The target is ferredoxin.

Target sequence: MTRIQYQDCIEACLKCMNACNFSYVSSLKEYDLALLRDCIRMDRECADICAYAIQAMTRQSPFVAEICRLCADICEATARECGRYEQTHCRNCINACLACARACREISDAVAVMI

Starting minibinder sequence: IQAFRDFKKLFAKLVKLYKKIKKLAEENPTEDNISMAADLLAFIKKLERRIEQYEREEAEERRRRGLS

All structures and binding effects described here are computed predictions, and none has been measured.

Round 1 introduces R50V in the binder's second helix, which is expected to enhance affinity. R50 lies against target R41, M42 and E45, with a salt bridge to E45 and a hydrogen bond to the R41 backbone. Valine keeps only the packing against R41, while binder Y54 gains a hydrogen bond to target D38, and binder D6 and F7 reach target M42 and R41, respectively. Removing a long cationic side chain beside a target arginine may outweigh the lost bonds. This variant becomes the parent sequence.

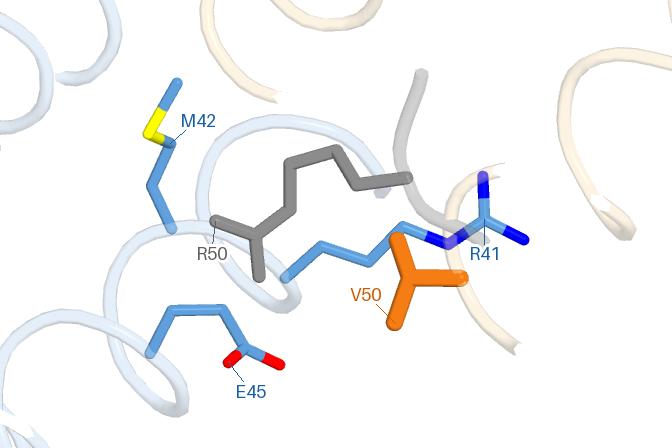
R50V beside target R41, M42 and E45, with the old side chain in gray, the new one in orange and target residues in blue. Only one of the repeated predictions is pictured each time, with dashes for its possible hydrogen bonds; a bond that most other predictions lack is treated as absent in the text.

Round 2 tests D32G, near the start of the second helix, and predicted affinity stays about the same. The aspartate only grazes target R59 in the parent sequence, as does glycine, so the side chain appears to contribute little. The substitution is not kept.

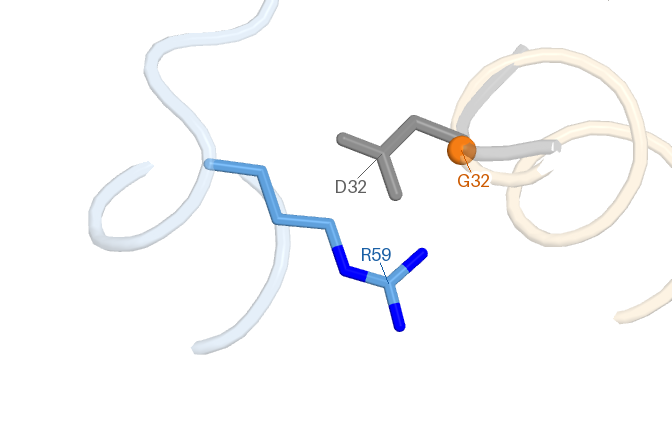
D32G shown with target R59.

In round 3, L24Y, late in the first helix, is expected to leave affinity essentially unchanged. Both side chains rest on the target loop residues P62 and F63. The ring finds no new partner, and contacts from binder L17 to target F63 and from binder S35 to target R59 disappear. The parent sequence is retained.

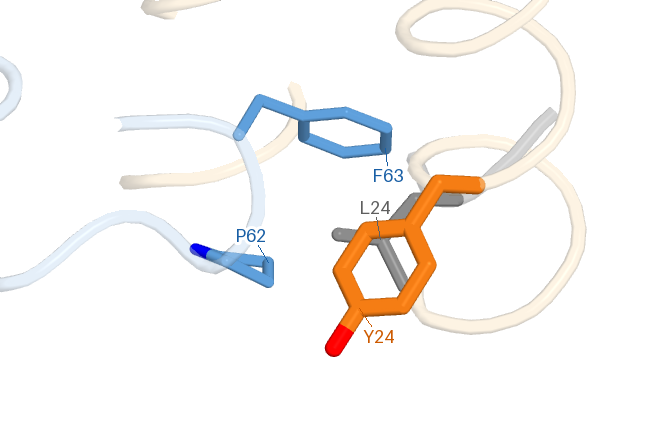
L24Y with target P62 and F63.

Round 4 places L10M in the first helix, with no appreciable effect expected on affinity. Leucine contacts target I74, and the longer, more flexible methionine also reaches target M42. That extra reach is apparently not enough to matter, and leucine stays.

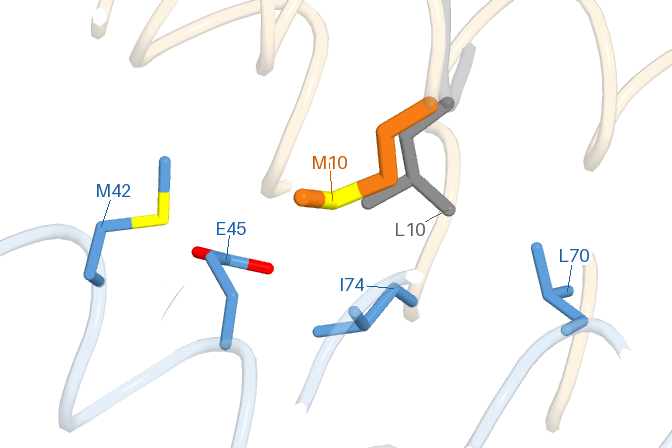
L10M among target M42, E45, L70 and I74.

Round 5 tries D32Q, for which predicted affinity is similar to that of the parent sequence. Glutamine lies along target R59 and hydrogen-bonds to its backbone, where aspartate makes only marginal contact. A polar bond at the rim may do little more than replace one with water. The variant is set aside.

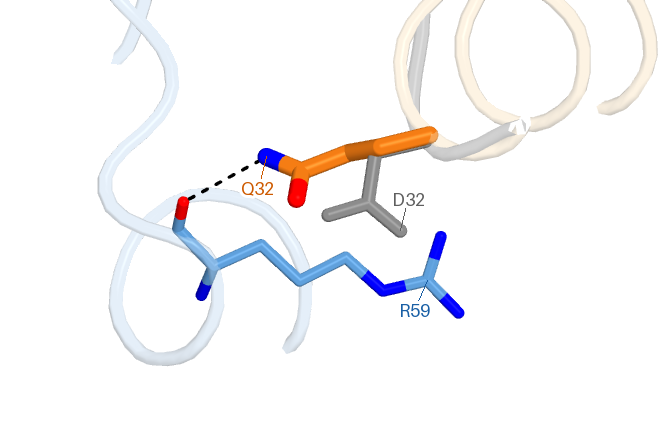
D32Q next to target R59.

In round 6, the first-helix substitution L17F is expected to reduce affinity. Phenylalanine meets the same target residues as leucine: F63, E66, I67 and L70. The contacts do not explain the decline, although a larger, rigid ring may fit this largely hydrophobic patch less comfortably. The binder keeps L17.

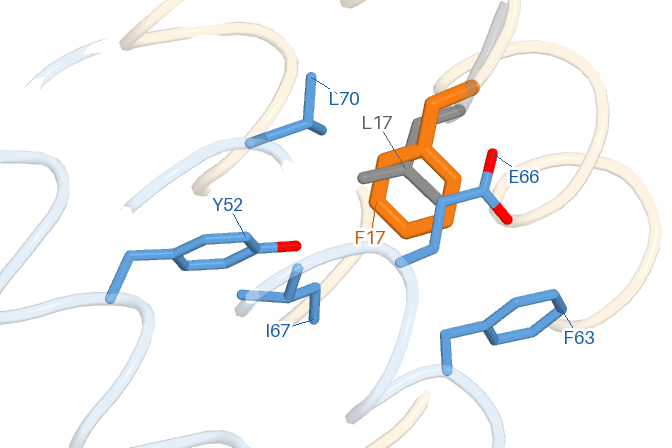
L17F with target Y52, F63, E66, I67 and L70.

Round 7 changes both helices with L10I/L40I, and a reduction in affinity is expected. Each isoleucine keeps its leucine's partner, target I74 for position 10 and target Y52 for position 40. However, binder M36 shifts its packing from target Y52 toward S61 and F63, and binder S35 loses its hydrogen bond to target R59. Branching close to the backbone may alter how the helices sit, but neither substitution is tested alone. Both are dropped.

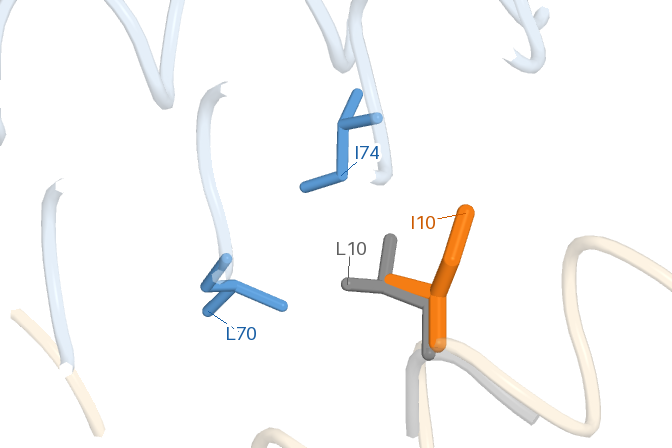
L10I beside target L70 and I74.

Round 8 makes L24R, which is expected to have little effect on affinity. Arginine covers target P62 and F63 as leucine does, presumably with the aliphatic part of its side chain. The position seems tolerant of quite different chemistries, and the parent sequence stands.

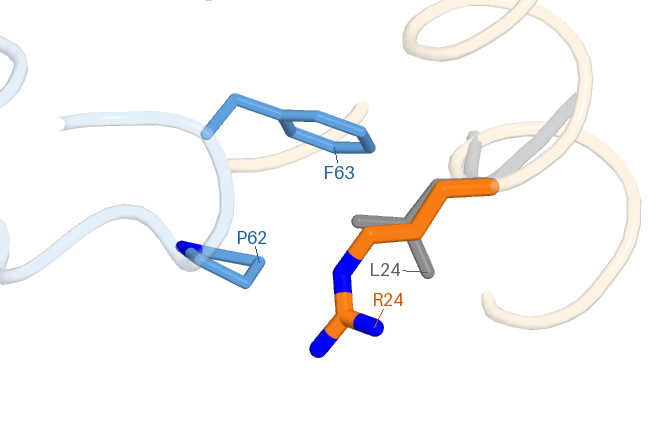
L24R alongside target P62 and F63.

Round 9 combines K13F/S35Y, a pair expected to reduce affinity. In the first helix, phenylalanine contacts target E66, R69 and L70 but cannot replace the lysine's salt bridge to target D73. In the second, tyrosine merely brushes target R59, to which serine forms a hydrogen bond. Trading polar interactions for aromatic bulk is a plausible cause, though the share of each substitution is unknown. Neither is carried forward.

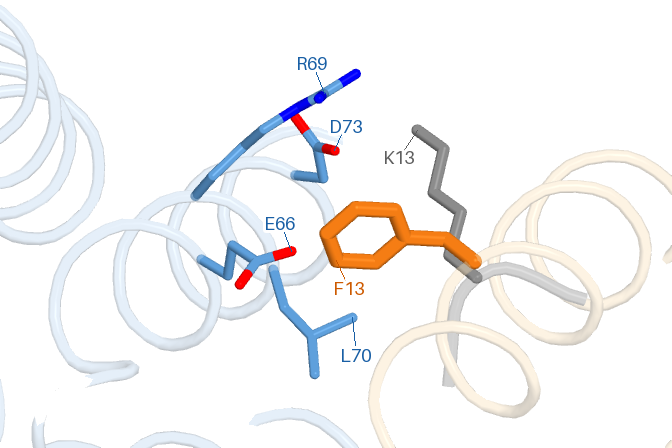
K13F with target E66, R69, L70 and D73.

In round 10, the first-helix substitution L14A is expected to enhance affinity. Leucine only skims target I49 and L70, and alanine remains in slight contact with L70. Elsewhere, binder L10, I21 and Q53 gain packing against target D73, I67 and R41, respectively, while binder K13 and L17 lose theirs against target L70. A small, helix-favoring residue here may let the surrounding side chains settle more favorably. L14A joins R50V in the parent sequence.

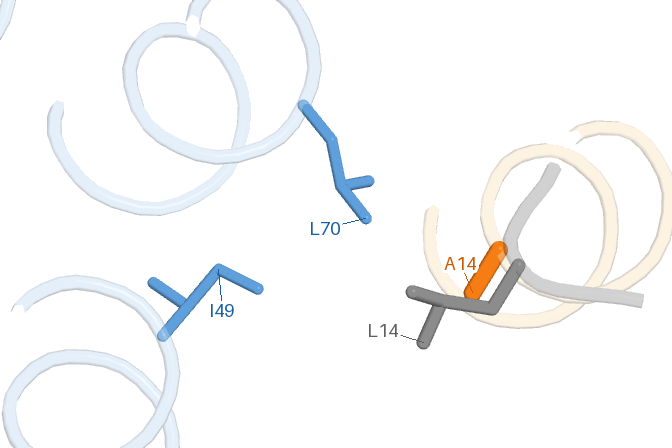
L14A near target I49 and L70.

Round 11 pairs L24S/V50I, and affinity is expected to remain comparable. Serine still touches target F63, although binder K20 no longer does, and isoleucine adds target E45 to the valine's contact with R41. The substitutions could each be neutral or could offset one another. The parent sequence does not change.

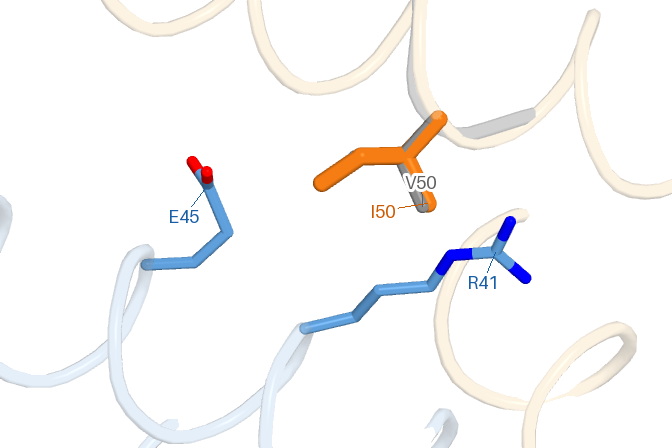
V50I with target R41 and E45.

Round 12 introduces I21H/F43R, which is expected to reduce affinity sharply. Histidine preserves the contacts of I21 with target F63 and I67. In the middle of the second helix, however, F43 lies against target E45, D48, I49 and I74, whereas arginine makes only glancing contact with D48 and Y52. Binder V50 also parts from target R41. Loss of the central aromatic packing is a likely cause, though a more polar residue at position 21 may contribute. The pair is rejected.

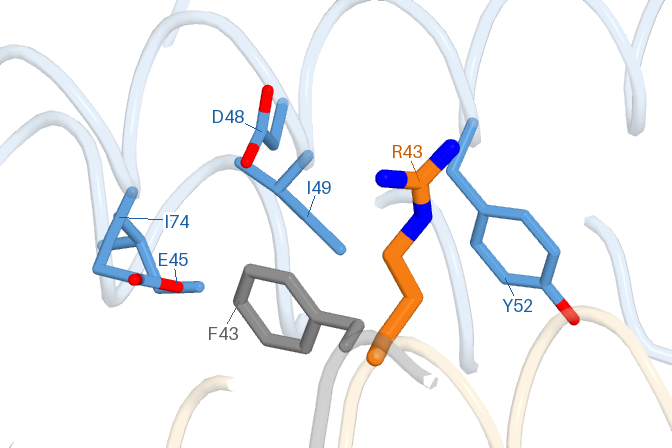
F43R among target E45, D48, I49, Y52 and I74.

In round 13, Q2I at the binder's N-terminal end leaves predicted affinity about level. Glutamine has no persistent partner, and isoleucine scarcely reaches target E81. The position is probably too peripheral for added hydrophobicity to help, and glutamine is retained.

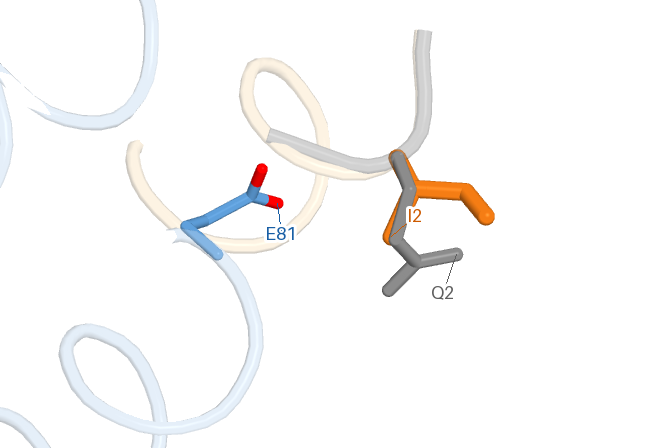
Q2I shown with target E81.

Round 14 tests L17I/M36T, with reduced affinity expected. Isoleucine at position 17 gives up target F63 and I67, keeping E66 and adding L70. Threonine at position 36 preserves the backbone hydrogen bond and packing with target Y52 but exchanges target A56 for F63. Binder I21 also loses target I67, and the bond from binder S35 to target R59 breaks. Thinner hydrophobic coverage may be responsible, but the result belongs to the pair, which is not kept.

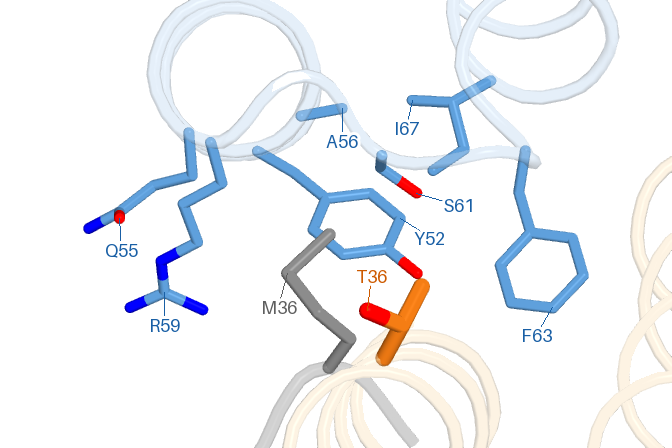
M36T with target Y52, Q55, A56, R59, S61, F63 and I67.

Round 15 places L40W/Y54D in the second helix and is expected to reduce affinity greatly. Tryptophan extends beyond the leucine's partner, target Y52, to I49, I67 and L70, while binder I21 loses contact with target I67. Aspartate forms a salt bridge with target R41, but forfeits the tyrosine's packing and replaces its hydrogen bond to target D38 with a close approach of negative charges. Crowding, repulsion or both could account for the decline. The binder keeps L40 and Y54.

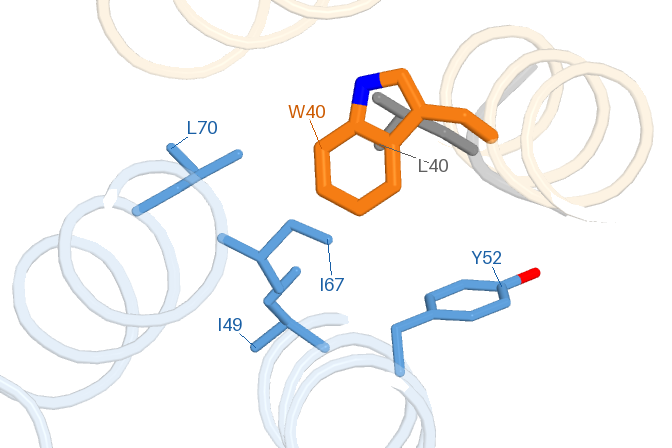
L40W beside target I49, Y52, I67 and L70.

Round 16 places L10F/L24Y in the first helix and is expected to enhance affinity. Phenylalanine keeps the leucine's contacts with target D73 and I74 and adds M42 and A77, while tyrosine covers target P62 as well as F63. The salt bridge between binder D6 and target R80 is lost, as is the packing of binder K20 against target F63. Because L24Y alone is neutral in round 3, the broad ring at position 10 is the likelier source of the gain, although that comparison uses an earlier parent sequence. Both substitutions are carried forward.

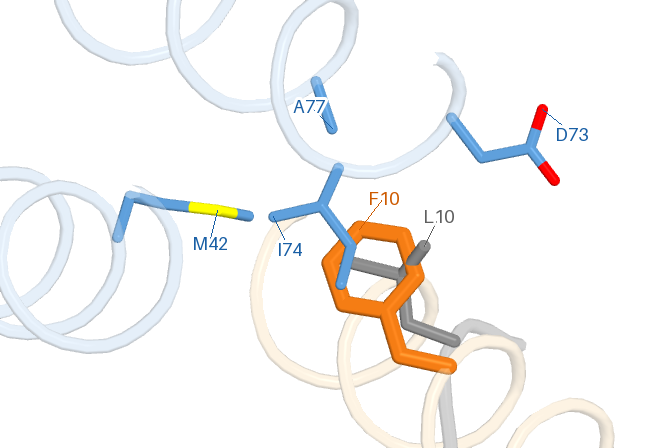
L10F with target M42, D73, I74 and A77.

In round 17, the second-helix substitution K46R is expected to make little difference to affinity. Arginine maintains the lysine's salt bridge to target D48 and adds one to E45, but also approaches the positive charge of target R44. Attraction and repulsion may roughly cancel, and lysine stays.

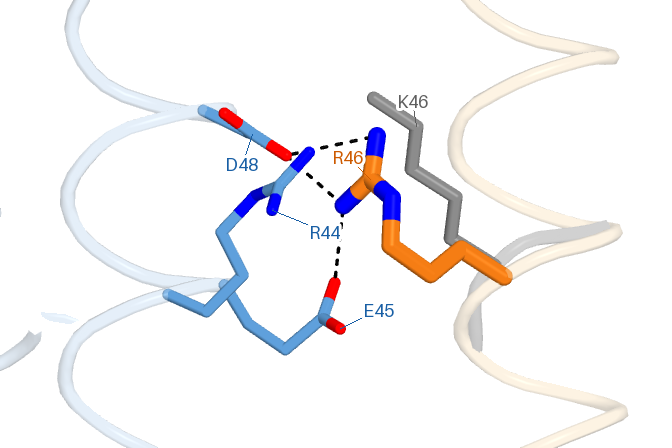
K46R near target R44, E45 and D48.

Round 18 makes F7N in the first helix, and predicted affinity holds roughly steady. Phenylalanine rests against target R41, M42 and E45, whereas asparagine hardly meets M42 and E45. Binder D6 and F10 also lose contact with target M42. The contacts do not explain why these losses are tolerated. The substitution is not adopted.

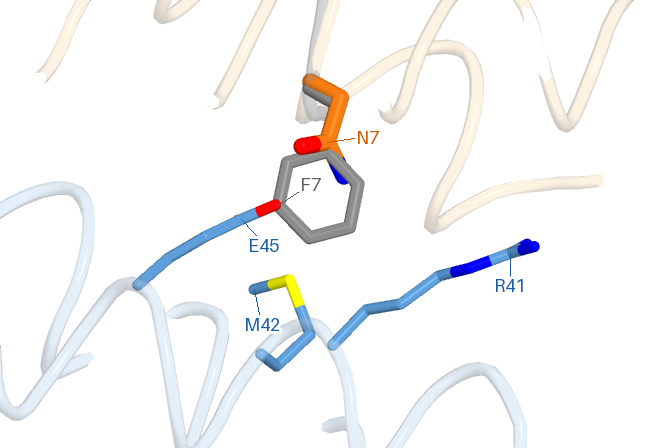
F7N with target R41, M42 and E45.

The best design in the series carries L10F/L14A/L24Y/R50V. Together these substitutions are expected to enhance affinity greatly over the starting sequence, and the interface is modelled with confidence.

Final minibinder sequence: IQAFRDFKKFFAKAVKLYKKIKKYAEENPTEDNISMAADLLAFIKKLERVIEQYEREEAEERRRRGLS

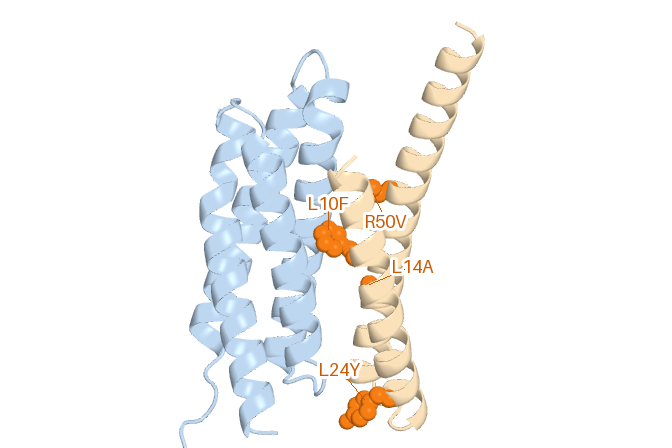
The whole final complex, with the target in pale blue, the binder in pale orange and the side chains of L10F/L14A/L24Y/R50V as orange spheres.

Against this target, the predictions favor a pair of helices presenting a closely fitted hydrophobic face. On the first helix, they favor phenylalanine at position 10 to span target M42, D73, I74 and A77, a small residue at 14, and leucine rather than phenylalanine at 17, which shares target F63 and I67 with binder I21. On the second, they favor F43 against target I49 and I74, with M36 and L40 around target Y52, although the evidence for these positions comes from paired substitutions. Beside target R41, a compact, uncharged residue such as valine at binder position 50 is preferred to arginine.

Around this face, the favored design places polar partners at target charges: binder K13 at D73, K20 at E66, S35 at R59, K46 at D48, Y54 at D38, and E57 at R37 and R41. Binder positions 2, 7, 24, 32 and 46 tolerate the substitutions tried. With the same caution about pairs, the predictions disfavor a charge at binder position 43, an acid next to target D38, tryptophan at 40, aromatic replacements at 13 and 35, and β-branched residues at 10, 17, 36 and 40. Overall, they favor side chains that suit the available space and local charge over those that simply touch more of the target.